# Mutating an antibody against a YolD-like protein

The target is a YolD-like family protein from Bacillaceae, possibly a single domain of it.

Target sequence: MKDRGIMKWMPAFIQPEQMKMMKEAQADYYKLEKPVLDEHEIEEINSTILEAIEFTQEVTVTYFENGSFKPCMGYIHFLDQYNKHIRVMDKFEEVHRIKFEDIINVQII

The starting binder is an antibody Fv: VH: EVQLVESGGGLVQPGGSLRLSCAASGFTLSSYRMNWVRQAPGKGLEWVGFIRSEIFGGTTEYSTSVKGRFTISRDNSKNTLYLQMNSLRAEDTAVYYCARGFDPRLMEFWGQGTLVTVSS VL: DIQMTQSPSSLSASVGDRVTITCRASSSVKYLHWYQQKPGKAPKLLIYDADTLLSGVPSRFSGSGSGTDYTLTISSLQPEDFATYYCQQAGPNSSTFGQGTKLEIK

The two are predicted to dock like this:
């Protein structure tokens, strides 16, 4: 598995370095570590995704983003194996792309 | 690599029967929704039906044009999909394709097709 | 069942032209895909889920739309784009293709 985002790029803007370091420290303080799923958990997620697609069932997807767990409720609009994400359409017809690697749980409603 | 090869096409009289085969290699056929699609000479594509993956009971769905006359099945030991066509009509004349995709609702991989001609 | 109507049914265009093909569904659809078919060949998937290019498809192809109205655009037509194009919608129990758009190169 290749590391994504292997370099932190500082934006080309000028700010007091003290303020930037303070904001980064606060953000890091509240972040959670991304859980590592075992093979059984991954198989369960895959099976649930396929069932929800096959029978057009609404789901709640729990995914990890930027140090926190986020829910996304809707229909699995598409499973993109080439780009490694699912597309979830919510009740407002907005499509959310959630990377496979960030999915923690999928539950059919 | 994924490959699909249709066979069993030929000339048949109206009211007759014919069974098409689709041999799959490079994947386990029973793990995917598998489609039959046909194309009459000089015409567009027409979805015929599909069979769901085995984990969803291998249930089938058909277009209204063939429902009751055509039956989709598979033989997992031979990794082969079948289309049993009964009570054939002239309008069933077409090239028949089997197809699957990485999402059950699209068709990324297609066979080359097999021609069925229904005429007196 | 949902009917898919493509426009135009056929067209002729020159190399380098911008070409737009439309697909209209009789009611709102969630899953729309575009296929290219050359004479004597099986269809080839180009675009899935309205706007996502399959790997290996040239970037001159693009798709857009939602609900009932969808478009396929070729930004600069090439000789190898001579083909018939189909849209396809899919649901849990059925699938429907448009009638096709035949693109001829002058």
């Amino acid at each position: 598995m290749k590391d994504r985002g292997i370099m932190k790029w500082m934006p080309a803007f000028i700010q007091p370095e003290q303020m930037k370091m303070m904001k980064e420290a606060q953000a890091d303080y509240y972040k959670l570590e991304k859980p590592v799923l075992d093979e059984h958990e991954i198989e369960e997620i895959n099976s649930t995704i396929l069932e929800a697609i096959e029978f057009t069932q609404e789901v709640t997807v729990t995914y990890f983003e930027n140090g926190s767990f986020k829910p996304c409720m809707g229909y699995i609009h598409f499973l993109d194996q080439y780009n490694k994400h699912i597309r979830v359409m919510d009740k407002f017809e907005e499509v959310h792309r959630i990377k496979f690697e960030d999915i923690i749980n999928v539950q059919i409603i | 690599e994924v490959q699909l090869v249709e066979s069993g096409g030929g000339l048949v009289q109206p009211g007759g029967s014919l069974r098409l085969s689709c041999a799959a290699s490079g994947f386990t056929l029973s793990s995917y929704r598998m489609n039959w699609v046909r194309q009459a000479p000089g015409k567009g594509l027409e979805w015929v039906g599909f069979i769901r993956s085995e984990i969803f009971g291998g249930t089938t769905e058909y277009s209204t044009s063939v429902k009751g006359r055509f039956t989709i099945s598979r033989d997992n030991s031979k990794n082969t999909l079948y289309l049993q066509m009964n009570s054939l009509r002239a309008e069933d004349t077409a090239v028949y394709y089997c197809a699957r995709g990485f999402d059950p609702r699209l068709m990324e991989f297609w066979g080359q097709g097999t021609l069925v001609t229904v005429s007196s | 069942d949902i009917q898919m109507t493509q426009s135009p049914s056929s067209l002729s265009a020159s190399v380098g032209d911008r070409v737009t093909i439309t697909c209209r569904a009789s009611s709102s659809v969630k899953y729309l895909h575009w296929y290219q078919q050359k004479p004597g060949k099986a269809p080839k998937l180009l675009i899935y889920d309205a706007d996502t290019l399959l790997s290996g498809v040239p970037s001159r192809f693009s798709g857009s739309g939602s609900g009932t109205d969808y478009t396929l655009t070729i930004s600069s037509l090439q000789p190898e784009d001579f083909a018939t194009y189909y849209c396809q919608q899919a649901g849990p129990n059925s699938s429907t293709f448009g009638q096709g758009t035949k693109l001829e190169i002058k």

The site of interest spans a helical stretch (S47 to F55), a strand (I76 to D80), adjoining loops and two further strand residues, R87 and R97. Target residues have no prefix, while H: and L: mark the antibody's heavy and light chains, each numbered sequentially rather than by an antibody scheme. Every structure and binding outcome here is predicted; nothing has been measured.

The starting design, which the prediction cannot place reliably on the target, is the first running best.

## 1. H:D103I

Problem: H:D103 lies in CDR-H3 and has no established contacts. What does replacing its charge with a branched hydrocarbon do?

Solution: The mutation is predicted to be roughly neutral and is not kept. The pose remains uncertain, so contacts offer no explanation.

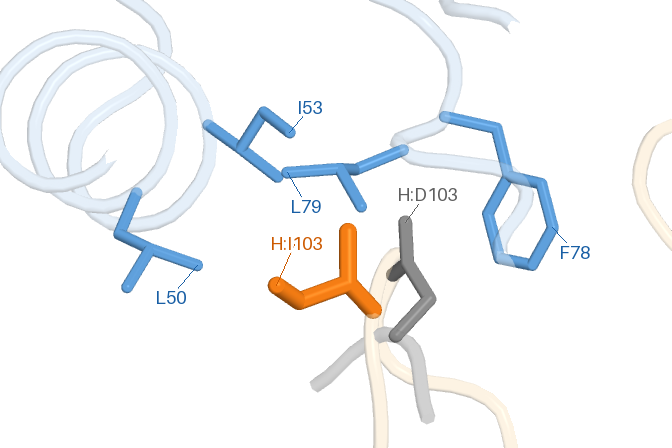
H:D103I near L50, I53, F78 and L79, with the old side chain gray, the new one orange and target residues blue. Each close-up shows one of several predicted models, with close polar atoms joined by dashes; the text goes by what most predictions agree on, which may be fewer bonds.

## 2. H:P104M

Problem: The next residue, also without known partners, is a proline. How does a flexible methionine compare?

Solution: Predicted affinity is lower, and the start remains the running best. Proline may help shape CDR-H3, but there is no dependable pose to check this against.

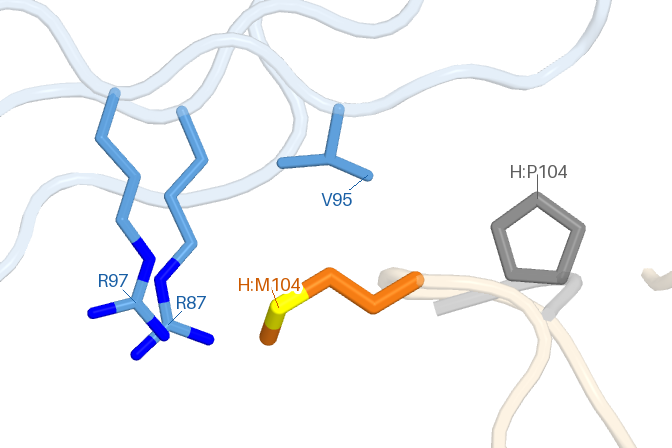
H:P104M near R87, V95 and R97, with the old binder laid onto the new pose.

## 3. H:L106G

Problem: H:L106, in the same loop, has no assignable contacts either. What if its side chain is removed?

Solution: This design comes out behind in the prediction and is dropped. Glycine may loosen the loop, though the placement is still too uncertain to tell.

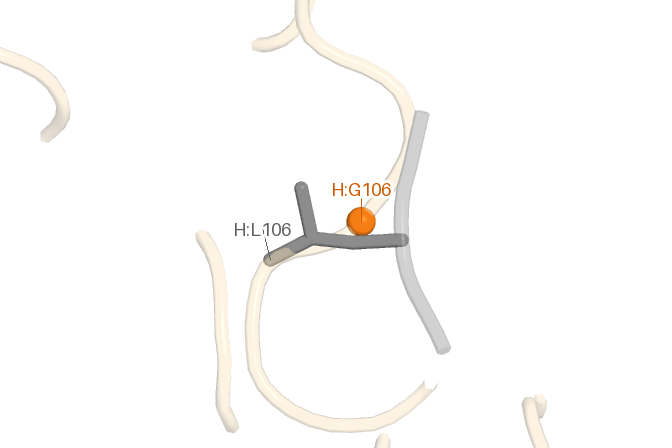
H:L106G, with the old binder laid onto the new pose and no target residue close enough to draw.

## 4. H:D103F

Problem: H:D103 still has no defined partner. How does an aromatic ring fare here?

Solution: Predicted binding is weaker, so the aspartate stays. No reliable pose emerges to explain why phenylalanine differs from isoleucine.

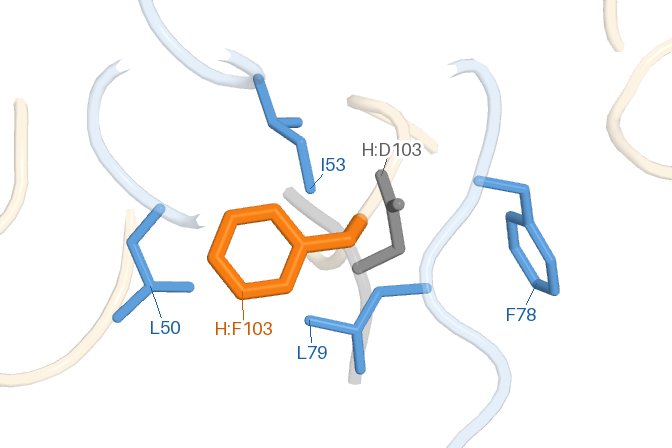
H:D103F near L50, I53, F78 and L79.

## 5. L:Y48R

Problem: L:Y48 is a framework residue just before CDR-L2, with no established contacts. What happens when it becomes arginine?

Solution: Predicted affinity is far higher, and this design becomes the running best. The antibody now has a credible pose, in which L:R48 hydrogen-bonds to the H77 backbone and rests against F78. Arginine's long stem and polar tip probably suit a strand that offers both a ring and free backbone groups.

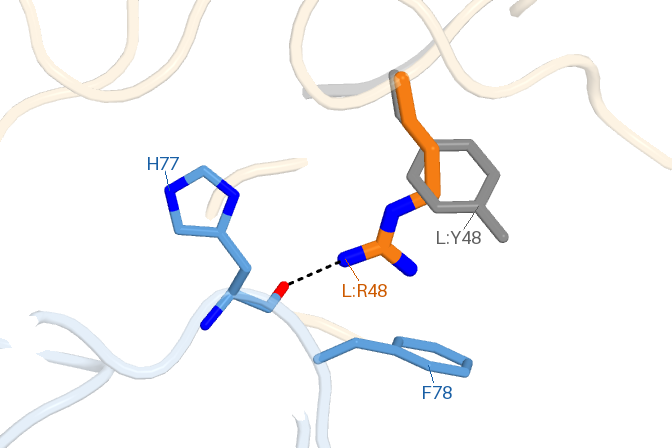
L:Y48R beside H77 and F78, with the old binder laid onto the new pose.

## 6. L:P92L

Problem: In CDR-L3, L:P92 lies against F55. What does leucine do there?

Solution: Predicted affinity decreases, and the mutation is discarded. Leucine still meets F55, but the pose shifts. H:D103 gains a hydrogen bond to the L79 backbone and H:E108 one to Y82, while H:R33 loses its bond to the E54 backbone and L:K30 leaves T56 and Y75. Proline's rigidity may matter more than extra hydrophobic surface.

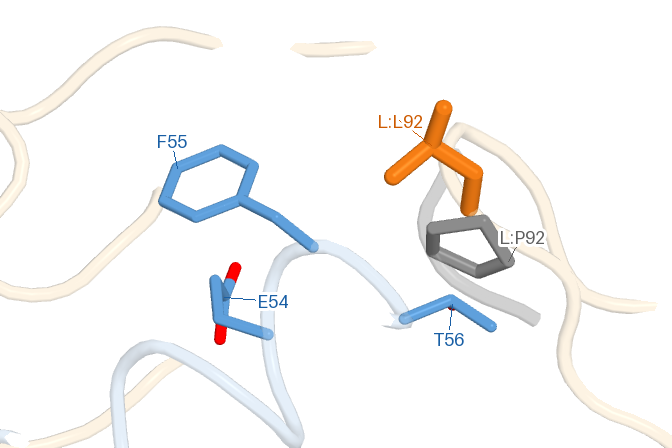
L:P92L near E54, F55 and T56, with the old binder laid onto the new pose.

## 7. H:D103N

Problem: In the running best, H:D103 only grazes I53 and H77. What about an uncharged side chain of similar shape?

Solution: The mutation is predicted to be deleterious and is not retained. Asparagine settles against I53 and L79, but its neighbors rearrange. H:P104 moves from I53 to H77 and F78, while H:R105 gives up its packing against I53 and switches a backbone hydrogen bond from I76 to I53. That disturbance plausibly outweighs the new contacts.

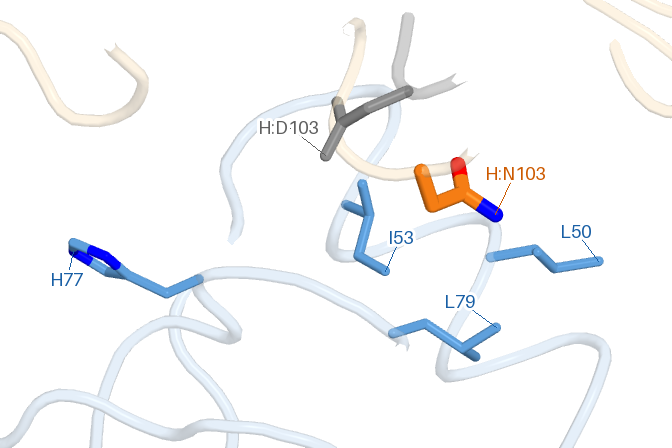
H:D103N among L50, I53, H77 and L79.

## 8. H:D103E, H:R105G, L:Y31E and L:R48D

Problem: H:D103 brushes I53 and H77, and H:R105 lies against I53 while bonding to the I76 and H77 backbone. L:Y31, in CDR-L1, meets T56 and bonds to the I76 backbone; L:R48 holds H77 and F78. How does this more acidic combination behave?

Solution: Predicted binding is much weaker, and none of the four is kept. In a different pose, H:E103 and L:D48 both form salt bridges with R87 and R97, and H:E103 also bonds to H77. H:G105 has no lasting contact, and L:E31 just reaches V95. The new charge pairs apparently cannot replace the hold on the strand, though no single mutation can be blamed.

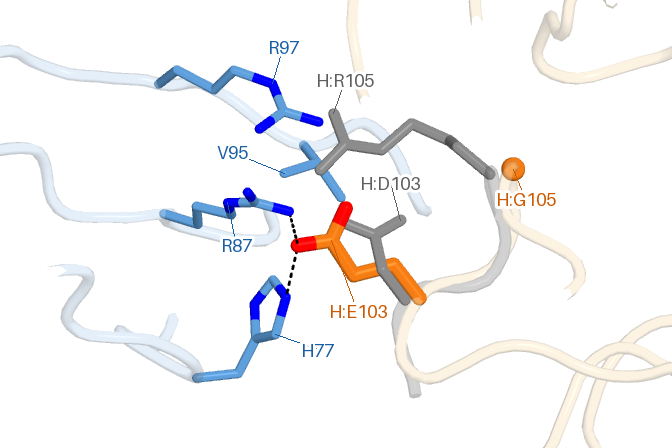
H:D103E and H:R105G with H77, R87, V95 and R97, the old binder laid onto the new pose.

## 9. H:R33Y

Problem: H:R33, in CDR-H1, forms a salt bridge with E54 and a hydrogen bond to its backbone. What follows from substituting tyrosine?

Solution: Predicted affinity falls sharply, so the arginine stays. The antibody can no longer be placed with confidence. Tyrosine can donate a hydrogen bond but has no positive charge, which suggests that the pairing with E54 is an anchor.

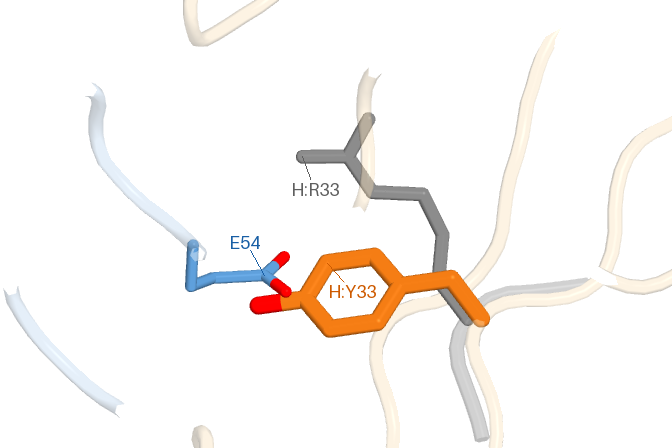
H:R33Y near E54, with the variant laid onto the earlier design's pose.

## 10. L:P92Y

Problem: L:P92 again touches F55. How does an aromatic partner for that ring compare?

Solution: The design comes out behind in the prediction and is set aside. Tyrosine keeps the F55 contact in a shifted pose. L:D49 and L:T52 gain hydrogen bonds to H77 and R87, respectively, while L:R48 loses its bond to the H77 backbone. Both larger replacements move the antibody, consistent with a preference for compact proline.

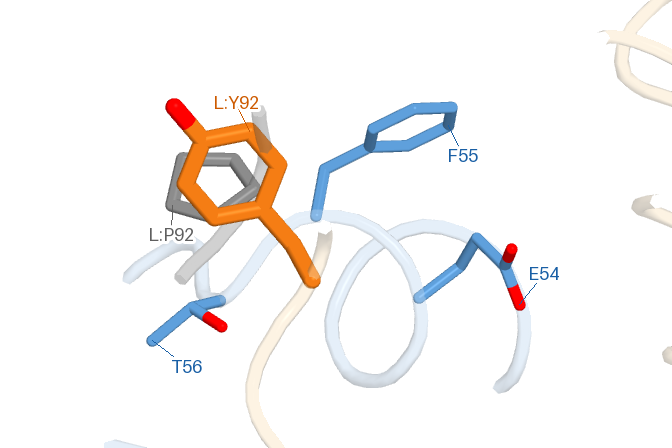
L:P92Y near E54, F55 and T56.

## 11. H:R52T, L:K30M, L:Y31V and L:R48W

Problem: H:R52, in CDR-H2, lies against E54 and F55 and salt-bridges to E54. In CDR-L1, L:K30 touches T56 and Y75, and L:Y31 touches T56 and bonds to the I76 backbone. L:R48 engages H77 and F78. What do these four mutations do together?

Solution: Predicted affinity is far lower, and the running best is unchanged. The pose shifts, with H:T52 still touching E54 but lacking the salt bridge and the F55 contact. L:M30 keeps lysine's partners and adds a backbone bond to H77, while L:V31 meets H77. L:W48 lies against F78 and Y82 without arginine's hydrogen bond. Losing a charge at E54 is a plausible cause, but this design cannot isolate it.

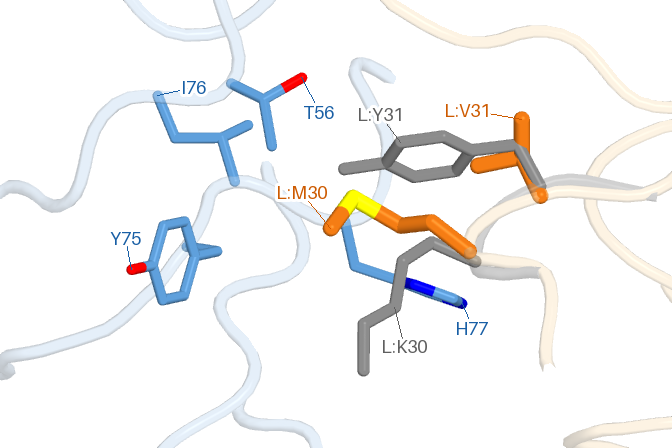
L:K30M and L:Y31V near T56, Y75, I76 and H77, with the old binder laid onto the new pose.

## 12. H:R105S

Problem: H:R105 rests on I53 and hydrogen-bonds to the I76 and H77 backbone. What is the effect of a small polar residue?

Solution: The mutation is predicted to be strongly deleterious and is rejected. No trustworthy pose remains. Serine is probably too short to link helix and strand, which also fits glycine's lack of contact in design 8.

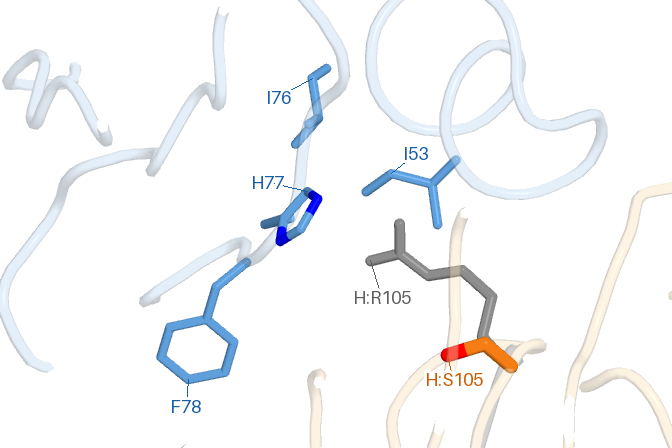
H:R105S near I53, I76, H77 and F78, with the variant laid onto the earlier design's pose.

## 13. H:F56L

Problem: H:F56, in CDR-H2, covers L50, E51, E54 and F55 on the helix. How does a smaller hydrophobic residue fare?

Solution: Predicted binding is far weaker, so phenylalanine stays. Leucine keeps three of those partners but misses F55. H:I55 gains contact with S47, but H:R33 and L:R48 lose their bonds to the target backbone, and L:R48 nears the like-charged R87. The broad ring probably helps seat the whole antibody.

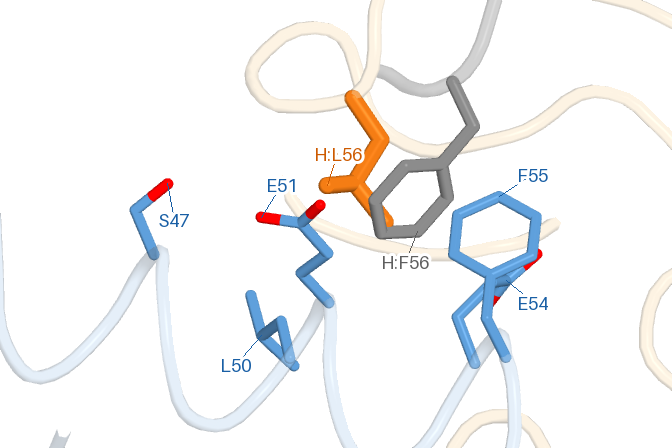
H:F56L near S47, L50, E51, E54 and F55.

## 14. L:Y31V

Problem: L:Y31 touches T56 and hydrogen-bonds to the I76 backbone. What does valine do without the other mutations of design 11?

Solution: Predicted affinity increases, making this the running best. Valine only skims H77, and L:R48 loses its bond to the H77 backbone. In the shifted pose, however, H:D103 nestles against F78 and L79 and bonds to the L79 backbone. Removing bulk may let CDR-H3 sit better on the strand. A mutation from an unfavorable combination can thus be useful alone.

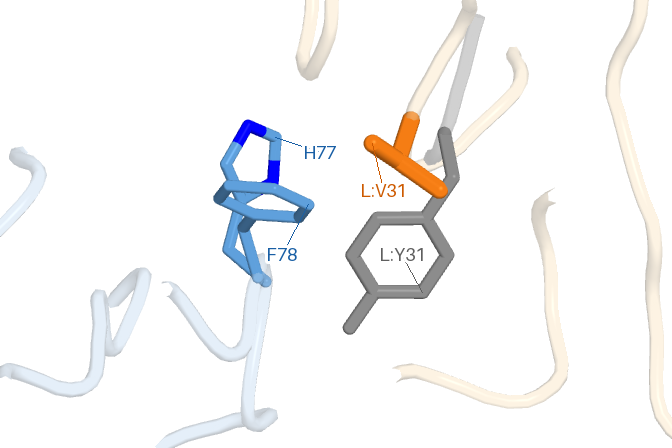
L:Y31V near H77 and F78.

## 15. H:F102Y, H:M107F, L:K30S and L:L54Q

Problem: In CDR-H3, H:F102 lies against L79 and Q81, while H:M107 has no lasting target contact. L:K30 touches T56 and Y75 and bonds to H77 through its backbone. L:L54, in CDR-L2, meets Y82. How does this set perform?

Solution: Predicted affinity is higher, and all four are carried forward. H:Y102 keeps the same partners, H:F107 still makes no steady contact, and L:S30 retains only the backbone bond. L:Q54 adds a hydrogen bond to its packing against Y82. L:R48 also reaches Y82, though it nears R87, and H:R105 loses its bond to I76. Glutamine's amide may suit the tyrosine, but credit belongs to the group.

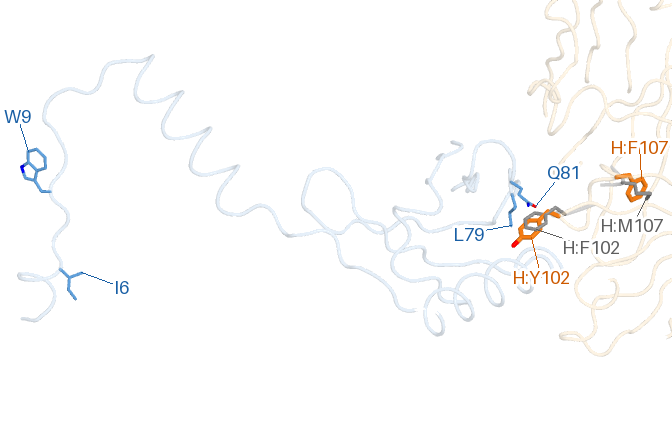
H:F102Y and H:M107F with I6, W9, L79 and Q81.

## The overall best

Design 15 is the best, with predicted binding far stronger than the start's and a confidently modelled interface. It carries H:F102Y, H:M107F, L:K30S, L:Y31V, L:Y48R and L:L54Q.

Final sequences: VH: EVQLVESGGGLVQPGGSLRLSCAASGFTLSSYRMNWVRQAPGKGLEWVGFIRSEIFGGTTEYSTSVKGRFTISRDNSKNTLYLQMNSLRAEDTAVYYCARGYDPRLFEFWGQGTLVTVSS VL: DIQMTQSPSSLSASVGDRVTITCRASSSVSVLHWYQQKPGKAPKLLIRDADTLQSGVPSRFSGSGSGTDYTLTISSLQPEDFATYYCQQAGPNSSTFGQGTKLEIK

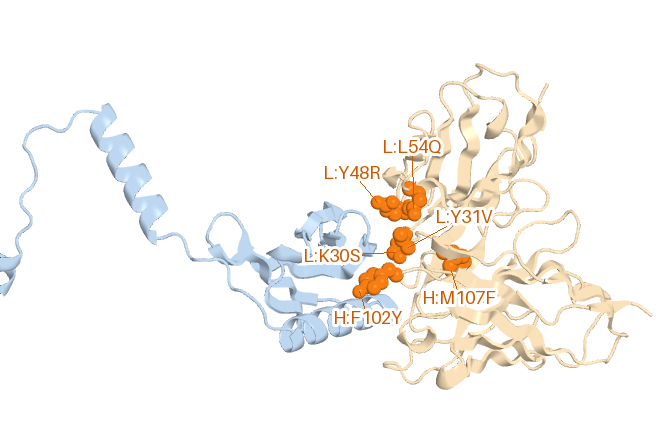
The whole final complex, with the target pale blue, the binder pale orange and side chains that differ from the start as orange spheres.

## What the predictions favor

On the helix, the predictions favor positive charge facing E54, supplied by H:R33 and H:R52, and an aromatic ring at H:56 spanning L50 to F55. A long arginine at H:105 links I53 to the H77 backbone.

Along the strand, they favor arginine at L:48, which ends up against F78 and Y82 and paired with D80, and the smaller valine at L:31. H:L106 and L:H33 also surround F78, and H:D103 bonds to the L79 backbone. Polar partners complete the modelled interface, though none is tested alone: L:D49 for H77 and R87, L:T52 for R87, and L:Q54 and H:E108 for Y82.

The predictions argue against removing the charge at H:33, shrinking H:56 or H:105, putting leucine or tyrosine in place of L:P92, and trading the strand contacts for salt bridges to R87 and R97. New contacts appear to help only when the main anchors survive.